# Side-chain changes in a nanobody against a fungal Inhibitor I9 domain

The target was an Inhibitor I9 domain-containing protein from Agaricomycetes.

Target sequence: MSTQSTACIVVFKDHATQDQIDRYAEQINGGGGAVTARYDSVLKGFAATLTASQLQSFQGDDIIQYIEPDQVITIAPPGSDVQ

Starting nanobody, numbered sequentially along the chain: QVQLQESGGGLVQAGGSLRLSCAASGRTSGIIIVGWFRQAPGKEREFVATVNWSSGREVYADFVKGRFTLSRDNAKNMVYLQMNSLKPEDTAVYYCGALVREYYGDEYTSNEYWGQGTQVTVSS

Predicted structure:
């Protein structure tokens, strides 16, 4: 089973509807990624692990404000000795 | 475990300026996004401006363009909203909100925190 996923914060534009956001979450969960947390007050979006294909595809979508890596996960995992 | 405290609101004439401040304290190392939101009487809370804490990426609501500016003092964990050319329609309670990633054992969650709000009143 592939583990090629990147932890990301996905932020939608103001005009995104809940239906549109839900469809992205369904695509992620059904396509090898995983939505790990949803946000609907401080920002419209979610935290998710995205496959490389999903990340590339979603960055081109008009309804997405931006996608950025979750910096806490990408630097050093907890309990890991990296240096 | 993050506390947010807004300040800087008040009464100002149309065309005037105010600078809002949001002080973040507690476990601030997990902050992902901080932003400003507002709620006028009888209306839903609406997005004003946010900043991604690590990248510095800023997003402004369409109605703000050109009038409000975010800034930060990283040493003090302060976020500011400089509001210029204020209009009576900007009258609202302004809230500071933050999205924070917090570790609990080997797992983490993302939690939203809100301040108590600061009143901005713009008179004609």
């Amino acid at each position: 089973m592939s583990t090629q996923s990147t932890a990301c914060i996905v932020v939608f534009k103001d005009h995104a509807t809940q239906d549109q956001i839900d469809r992205y979450a369904e695509q992620i969960n059904g396509g090898g990624g995983a939505v790990t947390a949803r946000y609907d007050s401080v920002l419209k979006g979610f935290a998710a692990t995205l496959t490389a294909s999903q990340l590339q595809s979603f960055q081109g979508d008009d309804i997405i404000q931006y996608i950025e890596p979750d910096q806490v996960i990408t630097i050093a995992p907890p309990g890991s000795d990296v240096q | 475990q993050v506390q947010l405290q807004e300040s800087g609101g008040g009464l100002v004439q149309a065309g005037g300026s105010l600078r809002l401040s949001c002080a973040a304290s507690g476990r601030t190392s997990g902050i992902i996004i901080v932003g400003w939101f507002r709620q006028a009487p009888g209306k839903e809370r609406e997005f004003v401006a946010t900043v991604n804490w690590s990248s510095g990426r800023e997003v402004y609501a369409d109605f703000v363009k050109g009038r409000f500016t975010l800034s930060r003092d990283n040493a003090k964990n302060m976020v500011y909203l400089q509001m210029n050319s204020l209009k009576p329609e900007d009258t609202a309670v302004y809230y500071c909100g933050a999205l924070v990633r917090e570790y609990y054992g080997d797992e983490y969650t993302s939690n939203e925190y809100w301040g108590q709000g600061t009143q901005v009143t713009v008179s004609s």

All structures and binding effects described here are computed estimates, which only experiments could confirm.

## 1. G97S/A98S

G97 and A98, at the base of the nanobody's CDR3, only grazed target V42. Replacing both with serine was predicted to leave binding essentially unchanged, so the starting design remained the baseline. The serines grazed V42 just as lightly, and the binder's E112 lost its hydrogen bond to the V42 backbone. Small polar side chains apparently fitted here without adding anything.

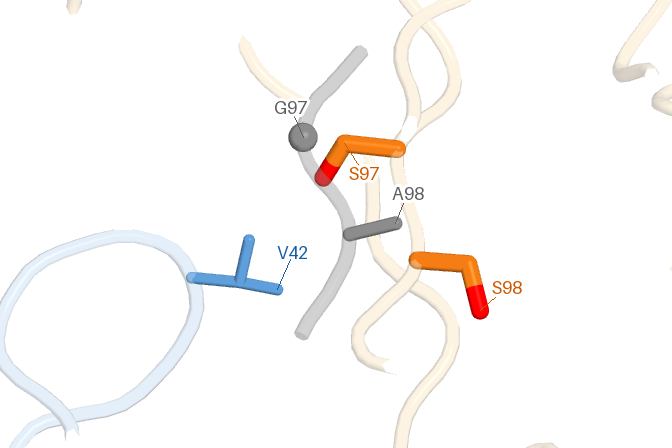
G97S/A98S beside target V42, with old side chains in gray, new ones in orange and target residues in blue. In every panel, a dashed line is a polar contact in that particular model; the discussion ignores those that don't recur across predictions.

## 2. T50V/Y103K

T50 in CDR2 lightly touched target V42, and Y103 in CDR3 brushed target V72. The pair of changes was predicted to impair binding and was discarded. No reliable bound arrangement emerged, and such marginal starting contacts do not explain the loss.

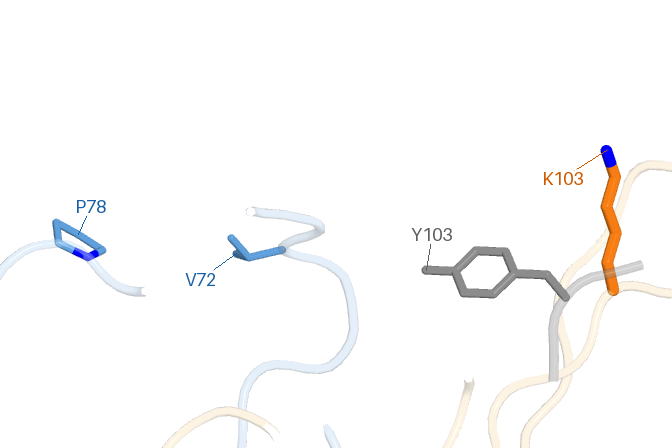
Y103K with target V72 and P78.

## 3. S55R/E112Y

S55 in CDR2 hydrogen-bonded to target E68. E112 in CDR3 lay against target S41 and V42, hydrogen-bonding to S41 and the V42 backbone, close to the like charge of target D40. Binding was predicted to be impaired, and the baseline stood. The variant could not be placed on the target with confidence. Tyrosine may have fitted the loop less well than glutamate, although the arginine could also have contributed.

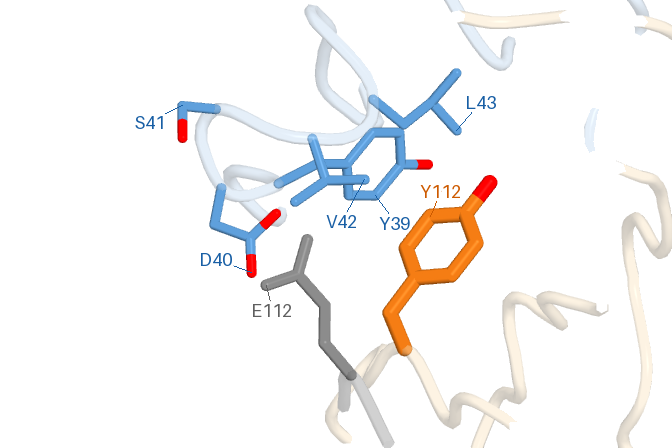
E112Y beside target residues Y39 to L43.

## 4. A98V/L99I

In CDR3, A98 had slight contact with target V42, while L99 rested against target Y39 and L43. These changes had no clear predicted effect on binding and were not kept. V98 still only grazed V42, whereas I99 retained both of leucine's partners and added V42. The binder's N52 also gained a hydrogen bond to target E68. The hydrophobic patch seemed to accept either aliphatic isomer.

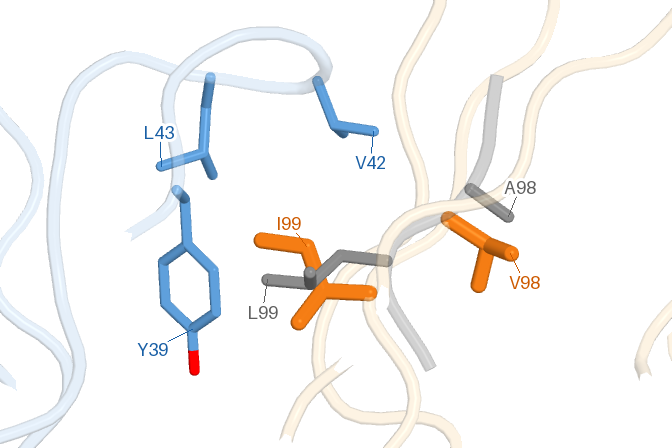
A98V/L99I with target Y39, V42 and L43.

## 5. W53V/S55T

Both changes lay in CDR2, where W53 had no lasting contact with the target and S55 hydrogen-bonded to target E68. Predicted binding stayed about level, leaving the baseline in place. V53 likewise stayed clear, and T55 merely brushed target E68 and P69. The nanobody repositioned, with its E112 gaining contacts to target Y39 and the L43 backbone, and its W114 replacing E112 as a hydrogen-bond partner of target S41. The serine's bond thus appeared dispensable.

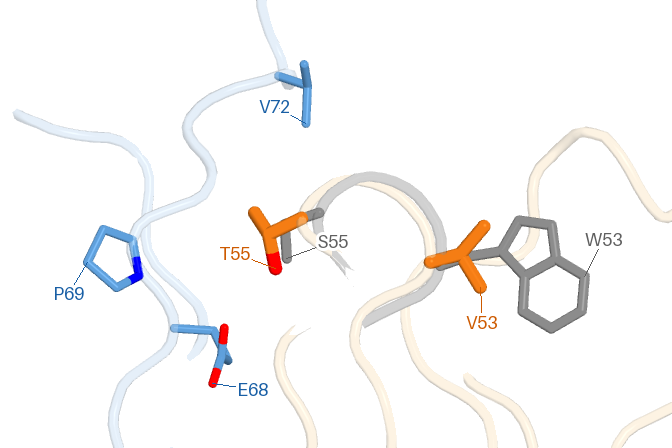
W53V/S55T with target E68, P69 and V72, the old binder superposed on the new pose.

## 6. N52T/S110F

N52 in CDR2 grazed target Y66 and E68, and S110 in CDR3 lay against target Y39 and hydrogen-bonded to it. The variant was predicted to bind much like the baseline and was set aside. In an altered orientation, T52 leaned on E68, while F110 left Y39 for target A37 and A47. The binder's F47 backbone and W114 gained hydrogen bonds to target D14 and S41, respectively. These gains may simply have offset the lost Y39 contact.

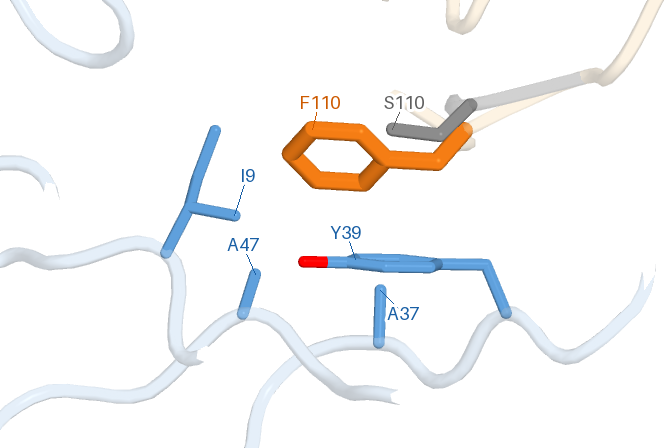
S110F with target I9, A37, Y39 and A47.

## 7. R101F/S110D

In CDR3, R101 contacted target D70 and V72, forming a salt bridge with D70, and S110 hydrogen-bonded to target Y39. Together the changes were predicted to improve binding greatly, and the variant became the baseline.

F101 kept only the V72 contact. D110 preserved both the packing and the hydrogen bond with Y39, despite sitting near the negative D70. The nanobody also settled differently: its I33 moved from target L43 to I9, displacing its I32, its F47 backbone bonded to target D14, and its S54 left target Q71. Aspartate may accept the tyrosine's hydrogen bond more strongly than serine does, but neither change was tested alone.

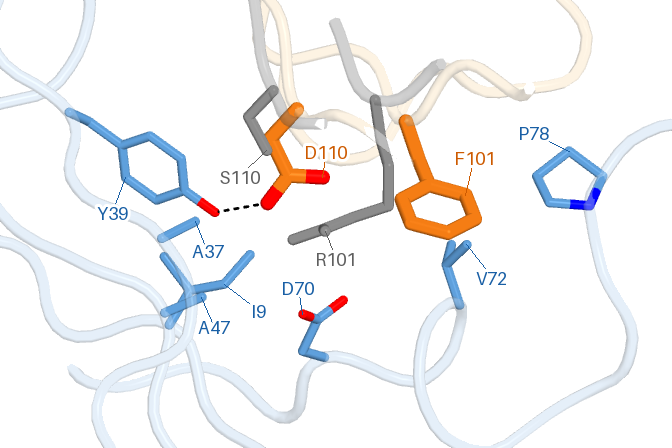
R101F/S110D with nearby target residues, including Y39, D70 and V72.

## 8. S29F/F101V

S29 in CDR1 made no regular contact with the target, whereas F101 in CDR3 rested on target V72. This combination was predicted to impair binding severely and was dropped. Neither new residue engaged the target, although the binder's N52 came to lie against target E68. Valine was probably too short to reach V72, but a cost from F29 could not be excluded.

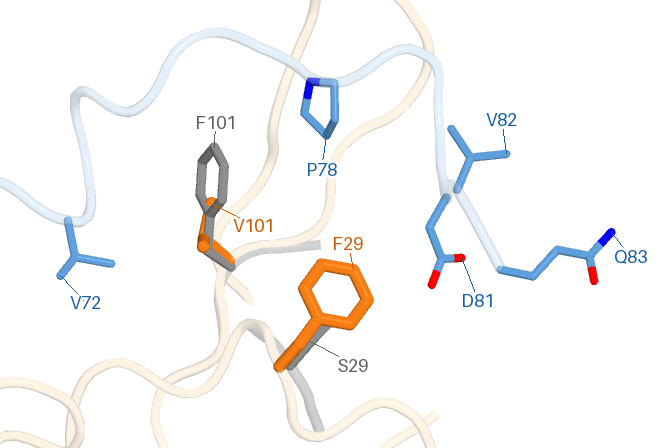
S29F/F101V with target V72, P78 and D81 to Q83.

## 9. E58T/E107Y

Neither E58 in CDR2 nor E107 in CDR3 touched the target consistently. Replacing them was predicted to improve binding, and both changes entered the baseline. T58 and Y107 also stayed off the target, and the contact gained elsewhere, between the binder's N52 and target E68, explains little. Removing two negative charges may have eased repulsion from a target surface bearing D14, D40, E68 and D70.

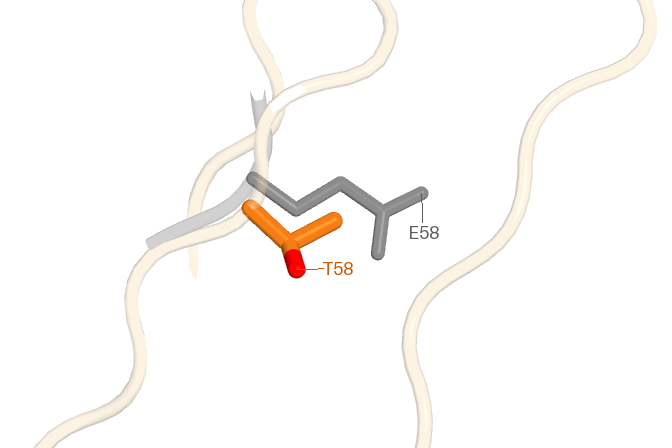
E58T, with no target residue close enough to be drawn.

## 10. S55R/Y108F

In this baseline, S55 in CDR2 only skimmed target E68 and Q71, and Y108 in CDR3 had no persistent partner. The changes made little difference to predicted binding and were not adopted. R55 brushed target E68, P69 and Q71 without forming a salt bridge, while F108 lay against target P78. This tolerance of R55 pointed toward E112Y as the liability in step 3, although the baselines differed.

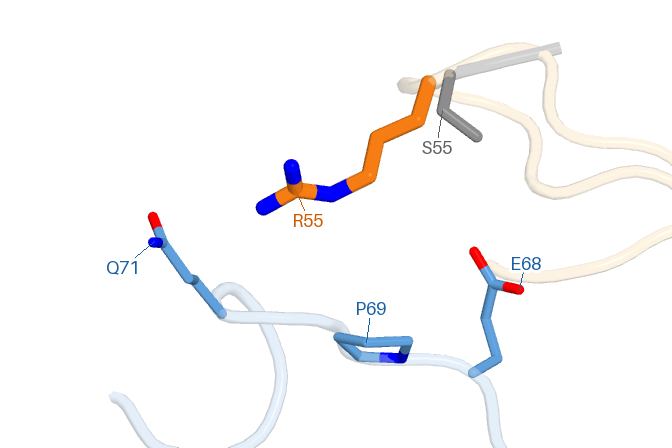
S55R with target E68, P69 and Q71.

## 11. F101R/Y108R

By this stage, neither F101 nor Y108 in CDR3 held a stable contact with the target. Arginine at both positions was predicted to improve binding, giving a new baseline. R101 restored the salt bridge to target D70, and R108 grazed target T36. The binder's D110 gained contact with target A37, while its N52 no longer leaned on target E68. The salt bridge and the added positive charge plausibly suited this acidic surface, though their shares could not be separated.

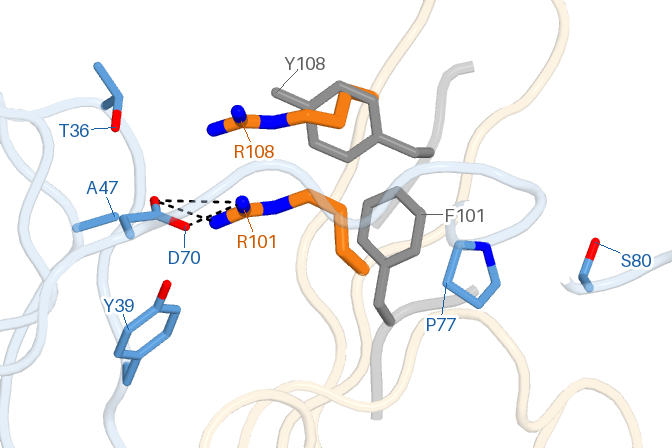
F101R/Y108R with nearby target residues, including T36, Y39 and D70.

## 12. N52I/V59Y

In CDR2, N52 hydrogen-bonded to target E68, and V59 sat against target Y66 on the same strand. The prediction showed no appreciable effect on binding, and the baseline was retained. I52 touched E68 without bonding, while Y59 contacted both target residues and supplied its own hydrogen bond to E68. The binder's T50 traded its hydrogen bond to Y66 for simple packing. The contacts seemed to have been redistributed without net gain.

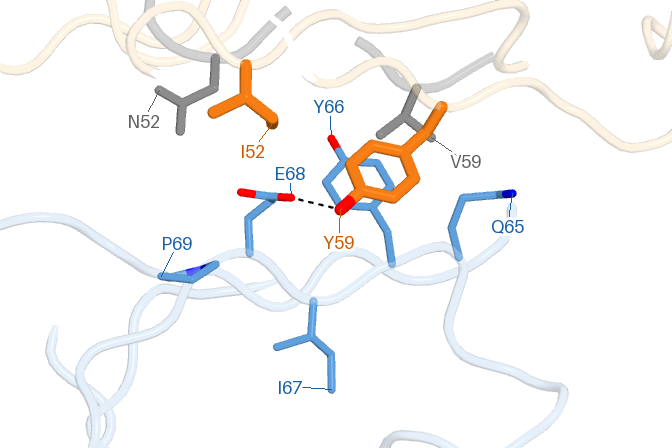
N52I/V59Y beside target residues Q65 to P69.

## 13. G97L/L99Y

G97 lay at the fringe of target V42, and its CDR3 neighbour L99 nestled against target Y39 and L43. Enlarging both was predicted to impair binding sharply, and the variant was abandoned. Y99 kept the same partners and L97 grazed L43, but the nanobody was displaced. Its F47 backbone and N52 lost their hydrogen bonds to target D14 and E68, respectively. Extra bulk at the centre probably pushed the flanking contacts apart.

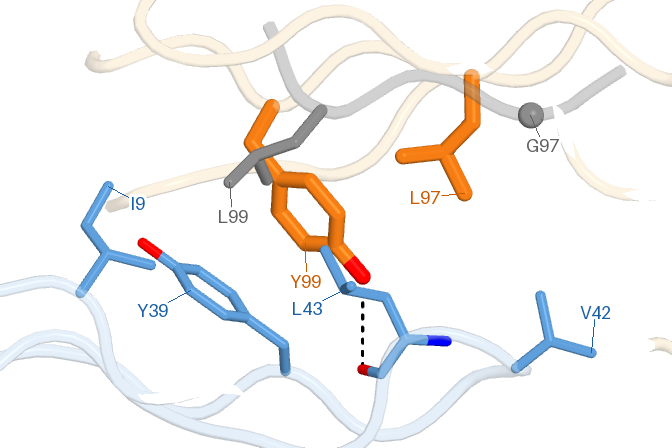
G97L/L99Y with target I9, Y39, V42 and L43.

## 14. R101G/E112K

R101 in CDR3 formed the salt bridge with target D70. E112, later in that loop, lay against target Y39, S41 and V42 and hydrogen-bonded to the backbone from D40 to L43, despite D40's like charge. A large impairment of binding was predicted, so neither change was kept. No dependable complex was obtained. Glycine cannot form the salt bridge, and lysine cannot accept hydrogen bonds from backbone amides, so either loss could have been responsible.

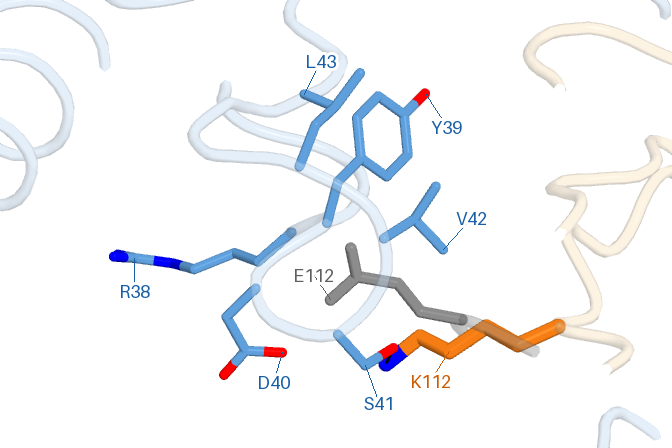
E112K beside target residues R38 to L43.

## 15. S29I/G97Y

S29 in CDR1 remained clear of the target, and G97 in CDR3 just reached target V42. These changes were predicted to impair binding heavily and were rejected. The bound position was too uncertain to yield contacts. Crowding at position 97 would fit steps 1 and 13, where serine was tolerated and leucine accompanied a loss. However, both variants with a hydrophobic residue at position 29 had also fared poorly.

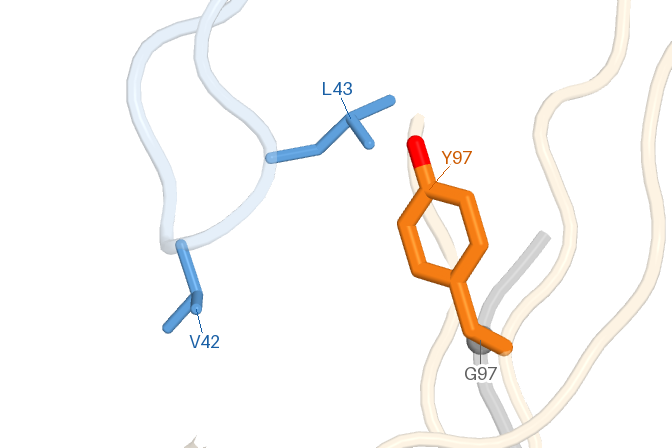
G97Y with target V42 and L43.

## 16. S54N/L99F

S54 in CDR2 made glancing contact with target I73, while L99 in CDR3 sat against target Y39 and L43. Here the predicted impairment of binding was large, and the baseline held. No credible docking was found. Because isoleucine had been tolerated at position 99 and both aromatic residues accompanied large losses, a ring was probably too bulky, though N54 may have contributed.

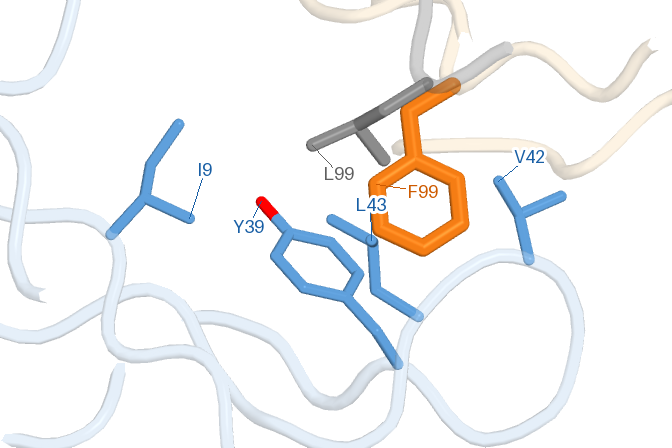
L99F with target I9, Y39, V42 and L43.

## 17. S54V/E112Y

S54 in CDR2 grazed target I73, and E112 in CDR3 bonded along the target backbone from D40 to L43. The pair was predicted to impair binding markedly and was not retained. V54 met target Q71 and V72. Y112 bonded to target D40 and still touched S41 and V42, but lost the backbone bonds from S41 to L43. The nanobody moved, its I32 and I33 gaining hydrophobic contacts as its F47 left target D14 and Q65. A single hydroxyl probably could not replace the carboxylate, although V54 may also have driven the movement.

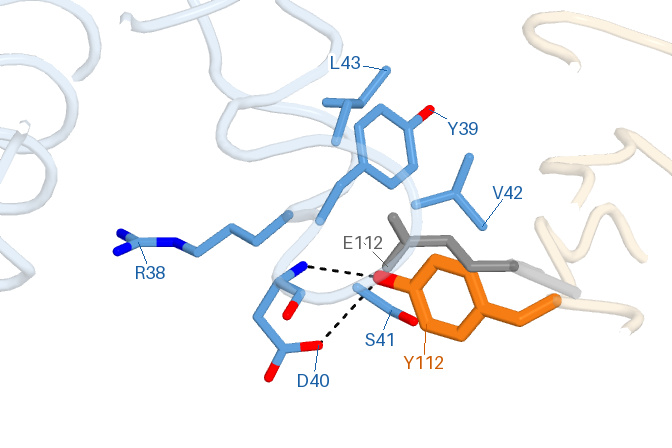
E112Y beside target residues R38 to L43.

## 18. E112Q/Y113I

In CDR3, E112 held the target's D40 to L43 loop through its backbone, and Y113 skimmed target V42. Binding was predicted to be about the same, and the baseline stayed. Q112 still lay against target Y39, S41 and V42 and kept the backbone bonds to V42 and L43, while I113 grazed V42. Relief of the repulsion from D40 may have balanced the bonds lost, suggesting that shape and hydrogen-bond acceptance mattered more than charge.

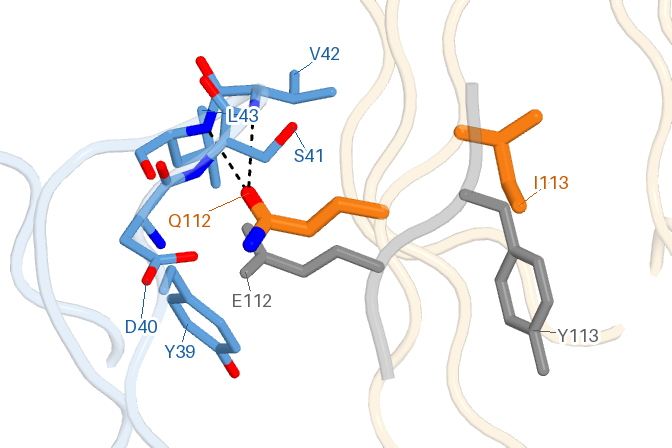
E112Q/Y113I beside target residues Y39 to L43.

## The final design and the target's preferences

The best design came from step 11 and carried E58T/E107Y/Y108R/S110D, with position 101 returned to arginine. It was predicted to improve binding greatly over the start, with a confidently modelled interface.

Final sequence: QVQLQESGGGLVQAGGSLRLSCAASGRTSGIIIVGWFRQAPGKEREFVATVNWSSGRTVYADFVKGRFTLSRDNAKNMVYLQMNSLKPEDTAVYYCGALVREYYGDYRTDNEYWGQGTQVTVSS

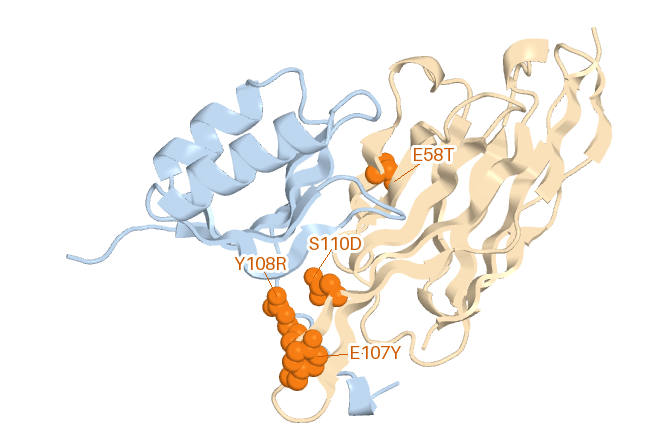
The final complex, with the target in pale blue, the binder in pale orange and side chains differing from the start as orange spheres.

Since all changes came in pairs, preferences at single positions remain inferences. The predictions centred the interface on the target's Y39 to L43 segment. They favored a medium aliphatic residue at binder position 99 against Y39 and L43, and glutamate or glutamine at 112 to accept backbone hydrogen bonds. Framework residues F37 and W114 covered target V42, with W114 also bonding to S41.

Around this centre, the predictions favored aspartate at binder position 110, bonded to target Y39, and a large side chain at 101, finally arginine paired with target D70. The target's Q65 to E68 strand was held by CDR2 through hydrogen bonds from T50 and N52, a salt bridge from R57 and packing by V59, with some room for substitution. The binder's I33 rested on target I9, and its F47 backbone bonded to target D14. At the periphery, less negative charge appeared helpful.

The predictions disfavored bulky residues at binder position 97, aromatic rings at 99, small residues at 101, and tyrosine or lysine at 112. Changes at 29 and 54 also warrant caution, since they occurred only in variants predicted to bind far more weakly.